The target is the Knr4/Smi1-like domain-containing protein from Streptomyces.

Target sequence: MTAITYHAQACARAGLPARMCPERLEILAERQRHLGVRLPEAVVEWYAVDGAVEFQASRTDDHVMGLDELGLPYCDDDYVAAGVLLISNENQDCYTLVVPLDAGPNPPVQLMDPFDLELREAVARREPFADSFSDYVQACVRDAAGR

Starting binder sequence: MSPRIQALYDLTSVFFEKKDRGEIRISKENVVEVTREVTEEFARENGLSPELEEWLFARLVAIVLVQGKKAEARGDKRFYQ

Here is the predicted structure of the unmutated complex.
Amino acid sequence: MTAITYHAQACARAGLPARMCPERLEILAERQRHLGVRLPEAVVEWYAVDGAVEFQASRTDDHVMGLDELGLPYCDDDYVAAGVLLISNENQDCYTLVVPLDAGPNPPVQLMDPFDLELREAVARREPFADSFSDYVQACVRDAAGR
Amino acid sequence: MSPRIQALYDLTSVFFEKKDRGEIRISKENVVEVTREVTEEFARENGLSPELEEWLFARLVAIVLVQGKKAEARGDKRFYQ
Repeated sequence: MTAITYHAQACARAGLPARMCPERLEILAERQRHLGVRLPEAVVEWYAVDGAVEFQASRTDDHVMGLDELGLPYCDDDYVAAGVLLISNENQDCYTLVVPLDAGPNPPVQLMDPFDLELREAVARREPFADSFSDYVQACVRDAAGR
Repeated sequence: MSPRIQALYDLTSVFFEKKDRGEIRISKENVVEVTREVTEEFARENGLSPELEEWLFARLVAIVLVQGKKAEARGDKRFYQ
């Protein structure tokens, strides 16, 4: 239950515990029930590691979705209803980063234009950003260290 | 990142750098006009197609308006002049 699969290297580099916090896992399980969807395993794991998403957020001016925000509507847009999970909003609002909800346990991270006419059209025009969520997280941790 | 999104990021950075340096001043009445001028200059300097220029302009207007709403929400009275 608490062992990690996807983020061992990111946790080691960031000095984070290489284990999932049971209390955060319960919050995530309740979130998934509330949303009526299953979140990708790699995303659940990162958010369940105590301090991980908070560390990621502290190293950027971008708005990284916190545990209390994950999967919920953002700026009146319901990303989950459109089939994607919002991860981060670039601080100048030039793009958002999402993961597809139907692309397996360690999905790619994709870039969206938040000002396309309709959210579904923005979703259809997503661009590649990172090959997997774990690659994205590792890059965020590496870049935050200035290397 | 696609060339289109990279261009938007670069243009947006130029816009807010100019605003921070006092080279442009925006009001709720002139935001579209000022944004058009900055976008046109950017497109000329970078040899951008008219199609890309118009796409960038529409997005930058939306960005400036959202950033202005966020600034007002946090009590930043300096965003509009």

Nothing here was measured, and all structures and effects on binding are computed predictions.

The first variant, Ile5→Thr + Leu8→Val, shrank two side chains in the binder's first helix. Ile5 had rested against the target's Tyr95 and Leu111, and Leu8 against its Cys94. The bottom line on this pair was poorer predicted binding. Thr5 kept Leu111 and hydrogen bonded to the target's Glu127 but lost Tyr95, while Val8 still reached Cys94. The new polar contact probably did not make up for the smaller hydrophobic surface, though neither mutation was tried alone. The starting design was kept.

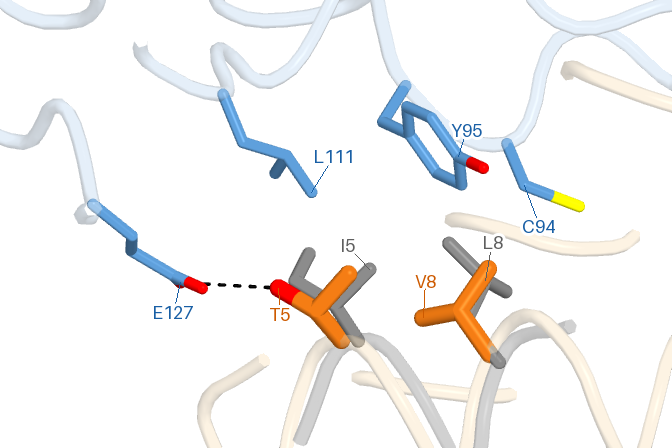
Ile5→Thr + Leu8→Val near the target's Cys94, Tyr95, Leu111 and Glu127, with old side chains gray, new ones orange and target residues blue. Dashes in these pictures mark polar contacts in a single prediction; the text goes by what most predictions agree on, which may be fewer bonds.

Ile63→Val removed a carbon from a residue in the binder's third helix that lay against the target's Asp93, Cys94 and Phe115. It seemed to leave predicted affinity about where it was. Val63 held on to Asp93 and Cys94 and traded Phe115 for Pro114. Elsewhere, the binder's Tyr9 picked up the target's Gln92, while its Ser2 let go of Glu127. Gains and losses may have roughly cancelled, and the mutation was not carried forward.

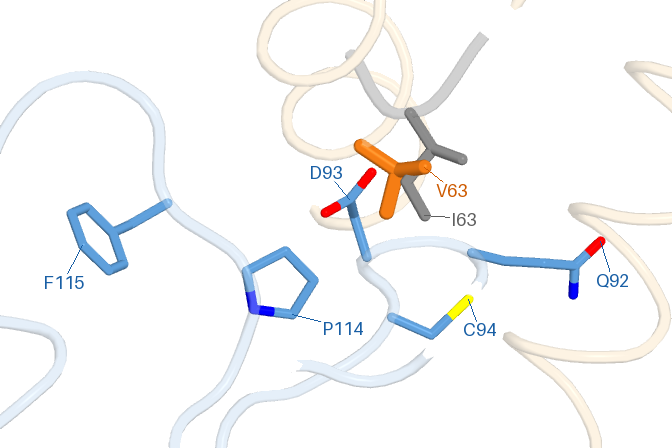
Ile63→Val with the target's Asp93, Cys94, Pro114 and Phe115.

Phe16→Leu changed a first-helix residue that only grazed the target's Gln92. With this mutation, the modelled interaction was reinforced. Leu16 settled properly against Gln92, and the binder's Tyr9 gained both side-chain contact and a backbone hydrogen bond with the same residue. A smaller, more flexible side chain may have let the helix sit more snugly on this target loop than the rigid ring allowed. This became the best design so far.

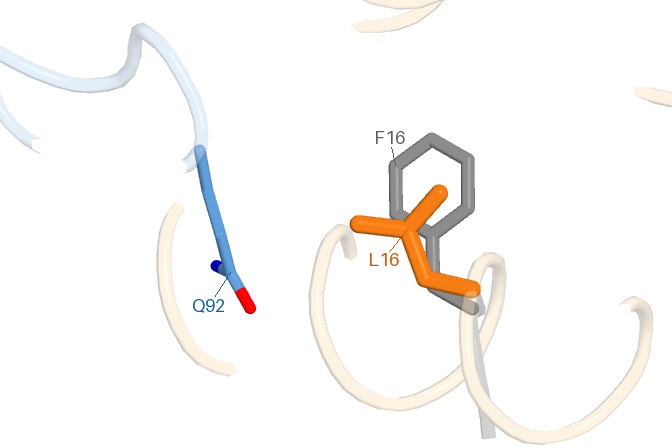
Phe16→Leu beside the target's Gln92.

The Tyr9→Phe + Ile63→Leu variant was built on that design, where Tyr9 touched the target's Glu90, Gln92 and Cys94, and Ile63 its Asp93, Cys94 and Phe115. It was predicted to be by far the weaker binder. No reliable bound arrangement emerged, so there were no new contacts to interpret. Either the missing hydroxyl at 9 or the shifted branch point at 63 could have been responsible, and the pair was dropped.

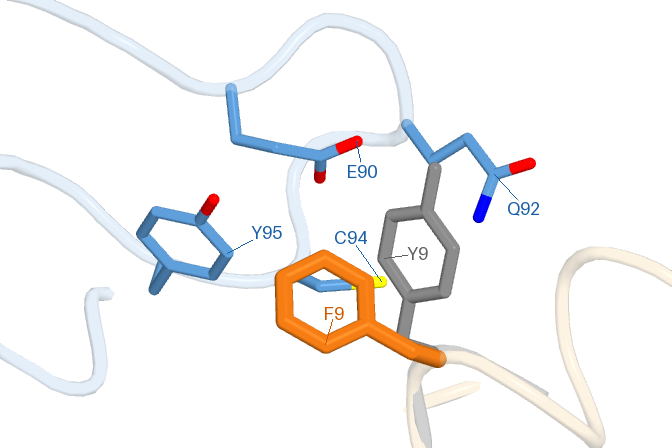
Tyr9→Phe, with the variant laid onto the earlier design's pose, near the target's Glu90, Gln92, Cys94 and Tyr95.

Next, Ile63→Val was examined with Leu16 in place, again shortening the side chain that met the target's Asp93, Cys94 and Phe115. Predicted binding was greatly diminished by it. Val63 retained only Asp93, and the binder's Arg59 came off Phe115 and ended up near the target's Arg125, a like charge. Since the same mutation had been about neutral in the starting design, the Leu16 version may have depended more on isoleucine's full reach. A substitution tolerated in one background need not be tolerated in another, and Ile63 stayed.

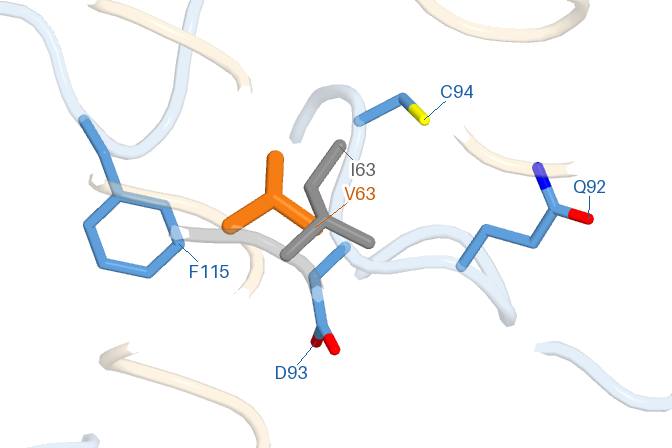
Ile63→Val with the target's Gln92, Asp93, Cys94 and Phe115.

Gln67→Thr shortened a third-helix residue that hydrogen bonded to the target's Asp93 and to the backbone of its Asn91. The upshot was much poorer predicted binding, and the mutation was discarded. Thr67 kept the bond to Asp93 but no longer reached the backbone. Glutamine's length and its amide, which can both donate and accept hydrogen bonds, probably let it span the loop in a way threonine could not.

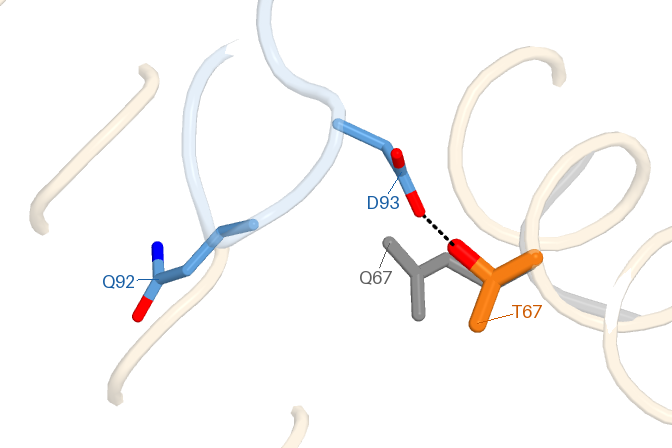
Gln67→Thr, with the old binder laid onto the new pose, near the target's Gln92 and Asp93.

Ala62→Gly took away the third-helix methyl group that sat against the target's Phe115. This appeared to leave computed affinity lower. Gly62 hardly reached the ring, and the binder's Leu16 lost its contact with the target's Gln92. Glycine offers almost no packing surface and tends to loosen helices, and either effect could have contributed. Alanine was retained.

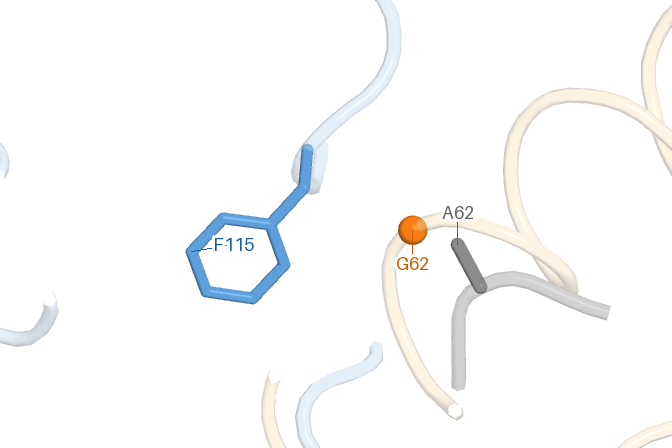
Ala62→Gly next to the target's Phe115.

Tyr9→Lys + Trp55→Leu replaced two of the binder's aromatics. Tyr9 lay across the target's Glu90, Gln92 and Cys94, while Trp55, in the third helix, only brushed its Asp113. Together they severely undermined the predicted interaction and were not kept. Lys9 preserved contact with Glu90 and Cys94 and the backbone hydrogen bond to Gln92, but lost its packing against Gln92 and formed no salt bridge with Glu90. Leu55 had no lasting contact with the target. The tryptophan may have supported the binder's own fold, but the two effects could not be separated.

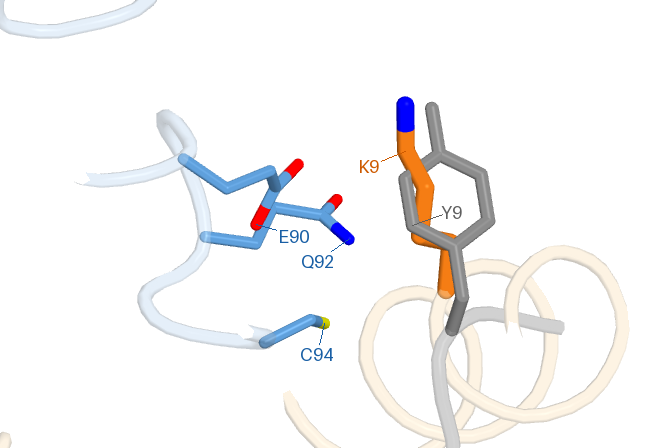
Tyr9→Lys with the target's Glu90, Gln92 and Cys94.

The Ile63→Leu variant was made from the best design so far, changing only the shape of the residue facing the target's Asp93, Cys94 and Phe115. It came out as much the weaker binder in the predictions and was rejected. Once again the complex could not be modelled with confidence, so this mutation alone was enough to reproduce the result of the earlier pair, leaving Tyr9→Phe unjudged. Leucine and isoleucine are the same size, which suggests that branching close to the backbone mattered here.

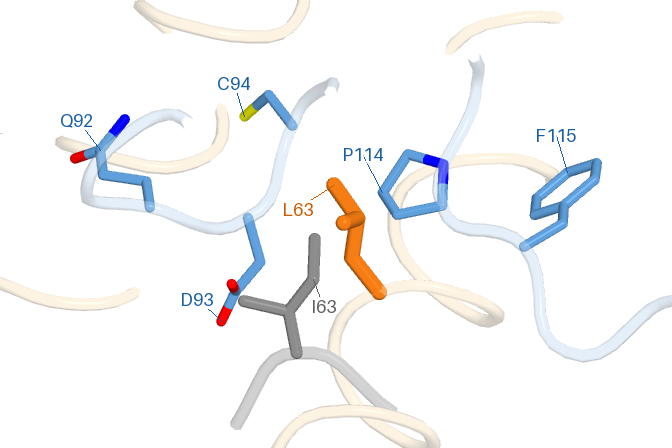
Ile63→Leu among the target's Gln92, Asp93, Cys94, Pro114 and Phe115.

Gln67→Glu swapped a carboxylate for the amide that bonded to the target's Asn91 backbone and Asp93. Modelled binding was sharply diminished by it. Both hydrogen bonds disappeared, and Glu67 placed a negative charge beside Asp93. With the shape almost unchanged, the likely causes were repulsion and the loss of a hydrogen bond donor. Gln67 stayed.

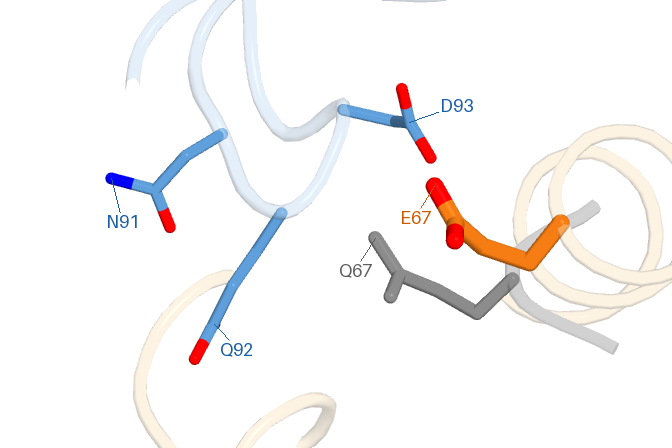
Gln67→Glu near the target's Asn91, Gln92 and Asp93.

Ser2→Lys altered the binder's N-terminal loop, where serine hydrogen bonded to the target's Glu127 through both backbone and side chain. The net result was that predicted binding was essentially unaffected. Lys2 and the binder's Arg4 both formed salt bridges with Glu127, but its Arg59, Ile63 and Val66 all lost touch with the target's Phe115. A gain at one end of the interface may have been paid for at the other, and the mutation was not adopted.

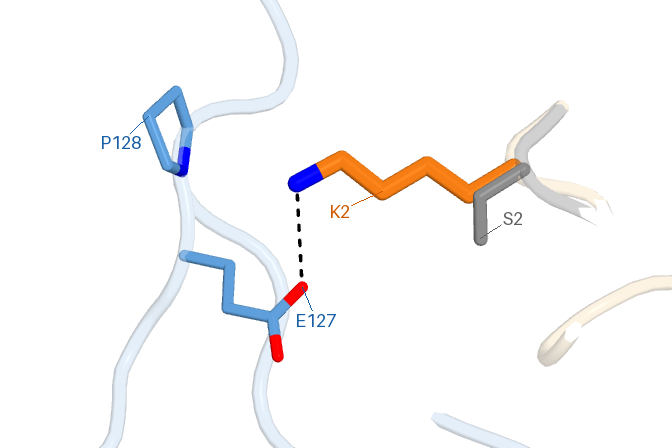
Ser2→Lys, with the old binder laid onto the new pose, beside the target's Glu127 and Pro128.

Trp55→His + Val66→Asn made the third helix more polar. Trp55 had been in marginal contact with the target's Asp113, and Val66 had leaned on its Phe115. The pair seemed to leave predicted affinity far lower and was set aside. His55 made no consistent contact, whereas Asn66 still touched Phe115 and added a hydrogen bond to the target's Asp93. These contacts did not explain the drop. Burying a polar amide against a ring can be costly, and both variants lacking Trp55 fared badly, but neither mutation was isolated.

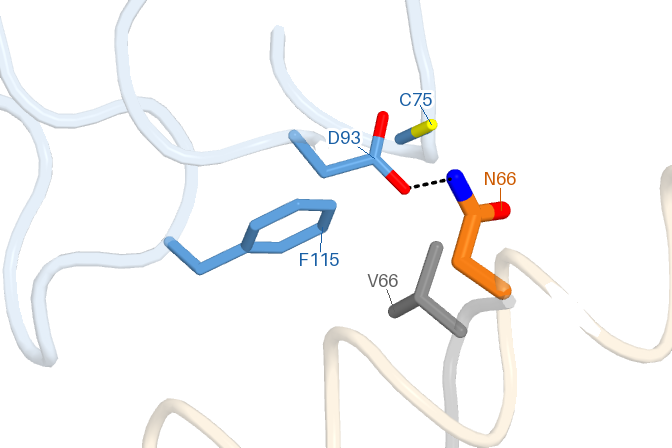
Val66→Asn with the target's Cys75, Asp93 and Phe115.

Lys70→Glu reversed the charge of a third-helix residue that formed a salt bridge with the target's Asp93. The computed interaction was badly undermined as a result. Glu70 sat close to Asp93, like charge against like, and the binder's Gln67 lost its bond to the target's Asn91 backbone. As with glutamate at 67, the acidic loop probably repelled the new side chain. Lys70 was kept.

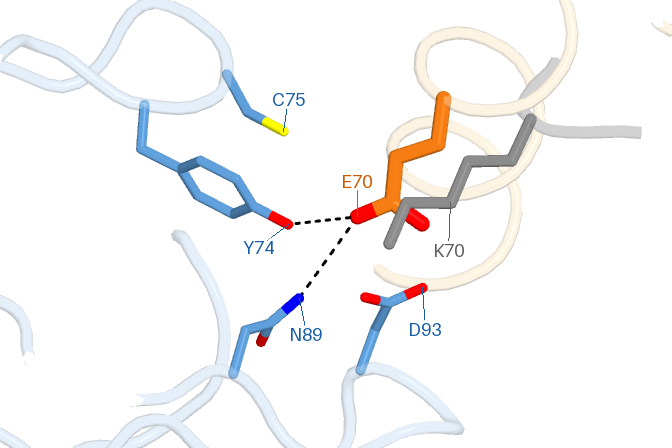
Lys70→Glu near the target's Tyr74, Cys75, Asn89 and Asp93.

The Ile63→Val + Gln67→Lys variant also came from the Leu16 design, in which Ile63 met the target's Asp93, Cys94 and Phe115, and Gln67 bonded to its Asn91 backbone and Asp93. It was predicted to bind far more weakly and went no further. Val63 touched only Phe115. Lys67 looked well matched, with a salt bridge to Asp93 and both packing and a backbone hydrogen bond at the target's Gln92. Valine alone had already caused a large drop in this background, so the result showed only that lysine did not rescue it.

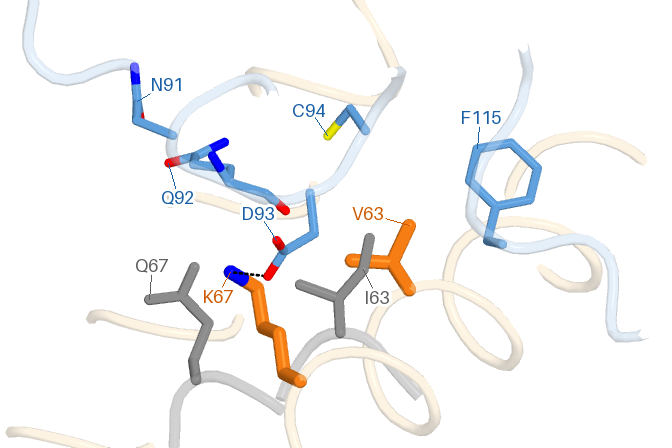
Ile63→Val + Gln67→Lys with the target's Asn91, Gln92, Asp93, Cys94 and Phe115.

Ile5→Trp + Tyr9→Arg changed neighbouring turns of the first helix. In the best design so far, Ile5 touched only the target's Leu111, and Tyr9 its Glu90, Gln92 and Cys94. Predicted binding was greatly enhanced by the pair. Trp5 spread over the target's Tyr95, Leu111 and Asp113 and hydrogen bonded to its Glu127. Arg9 formed a salt bridge with Glu90, lay along Cys94 and Tyr95, and kept the backbone bond to Gln92.

Both side chains combine a broad surface with hydrogen bond donors, which plausibly suited a hydrophobic patch ringed by acids, although the credit could not be divided between them. The binder's Arg4 also paired with Glu127, while Leu16 lost its packing against Gln92. This variant became the best design so far.

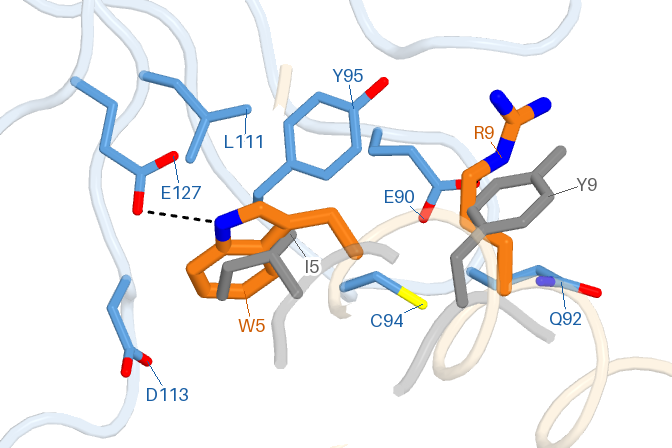
Ile5→Trp + Tyr9→Arg with the target's Glu90, Gln92, Cys94, Tyr95, Leu111, Asp113 and Glu127.

Ser2→Arg + Gln67→Pro was tried on that new background. Ser2 now only skimmed the target's Glu127, and Gln67 bonded to its Asp93 and Gln92 backbone. The bottom line was much poorer predicted binding, so neither mutation was kept. Arg2 gained a salt bridge to Glu127, but Pro67 made no stable contact. The binder's Ile63 and Lys70 also lost Asp93, and its Val66 lost Phe115. Proline was the likelier cause, since it distorts helices and the losses clustered around it, but it was not tested alone.

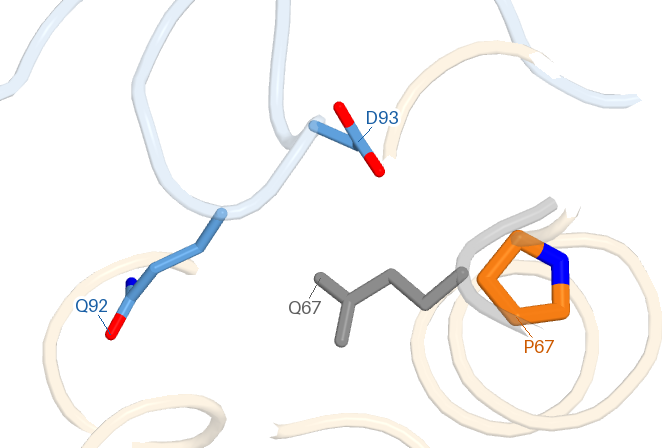
Gln67→Pro near the target's Gln92 and Asp93.

Ala62→Lys put a long, charged side chain where the binder's methyl group met the target's Phe115. It appeared to leave modelled affinity lower. Lys62 still touched Phe115 and hydrogen bonded to its backbone, but the binder's Arg59 lost contact with that residue, perhaps through crowding. With glycine also unfavorable, a small side chain seemed the best fit, and Ala62 stayed.

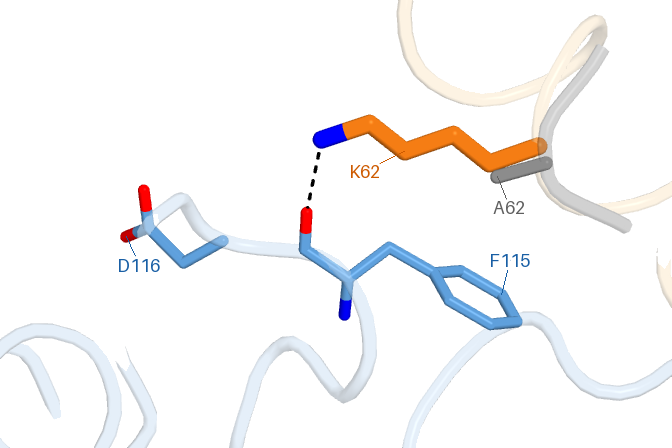
Ala62→Lys beside the target's Phe115 and Asp116.

Met1→Asn + Arg9→Tyr changed the binder's first residue, which rested on the target's Tyr95 and Leu111, and the arginine that paired with its Glu90 and touched Cys94 and Tyr95. The predicted interaction was weakened by these mutations, and they were dropped. Asn1 made only glancing contacts. Tyr9 regained packing against the target's Gln92 but gave up Tyr95 and the salt bridge. Losing hydrophobic cover at 1, charge pairing at 9, or both could have accounted for the decline.

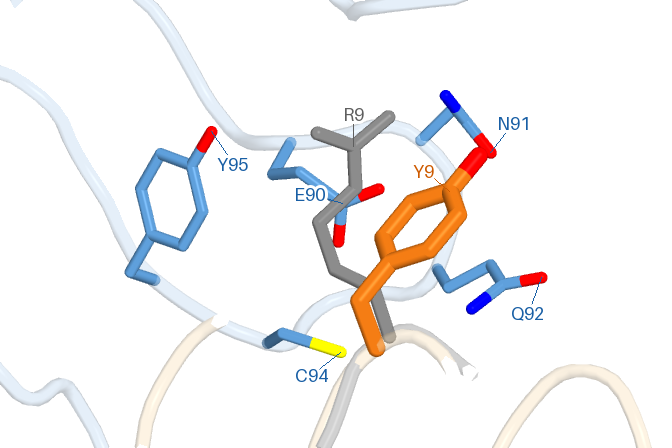
Arg9→Tyr with the target's Glu90, Asn91, Gln92, Cys94 and Tyr95.

The best design overall carried Ile5→Trp + Tyr9→Arg + Phe16→Leu. It was predicted to bind far better than the starting design, with a confidently modelled interface.

Final binder sequence: MSPRWQALRDLTSVFLEKKDRGEIRISKENVVEVTREVTEEFARENGLSPELEEWLFARLVAIVLVQGKKAEARGDKRFYQ

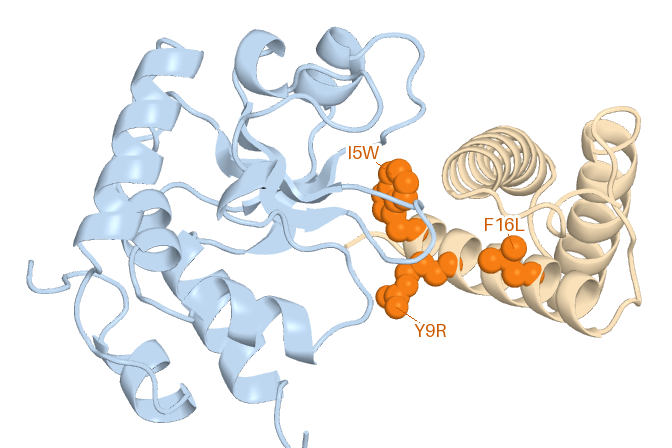
The whole final complex, with the target pale blue, the binder pale orange and the side chains that differ from the start shown as orange spheres.

For this target, the predictions favor a binder that covers the exposed hydrophobic residues and offers donors or positive charges to the acids around them. At the N-terminal end and along the first helix, that means Met1 and a large aromatic, Trp5, over the target's Tyr95 and Leu111, with Leu8 on its Cys94. The binder's Arg4 and Arg9 pair with the target's Glu127 and Glu90, while its Thr12 and Ser13 meet Gln92. Leucine is preferred over phenylalanine at 16, and the evidence for Trp5 and Arg9 applies to them as a pair.

On the third helix, the predictions favor keeping isoleucine at 63 against the target's Asp93, Cys94 and Phe115, with a small Ala62 and a nonpolar Val66 also on Phe115. The target's Asp93 is well served by a long donor, Gln67, and a positive Lys70, and its Asp113 by Arg59. They argue against acidic residues at 67 or 70, threonine or proline at 67, leucine or valine at 63, and glycine or lysine at 62. Replacing Trp55 looks risky as well, though it was only ever changed alongside another residue.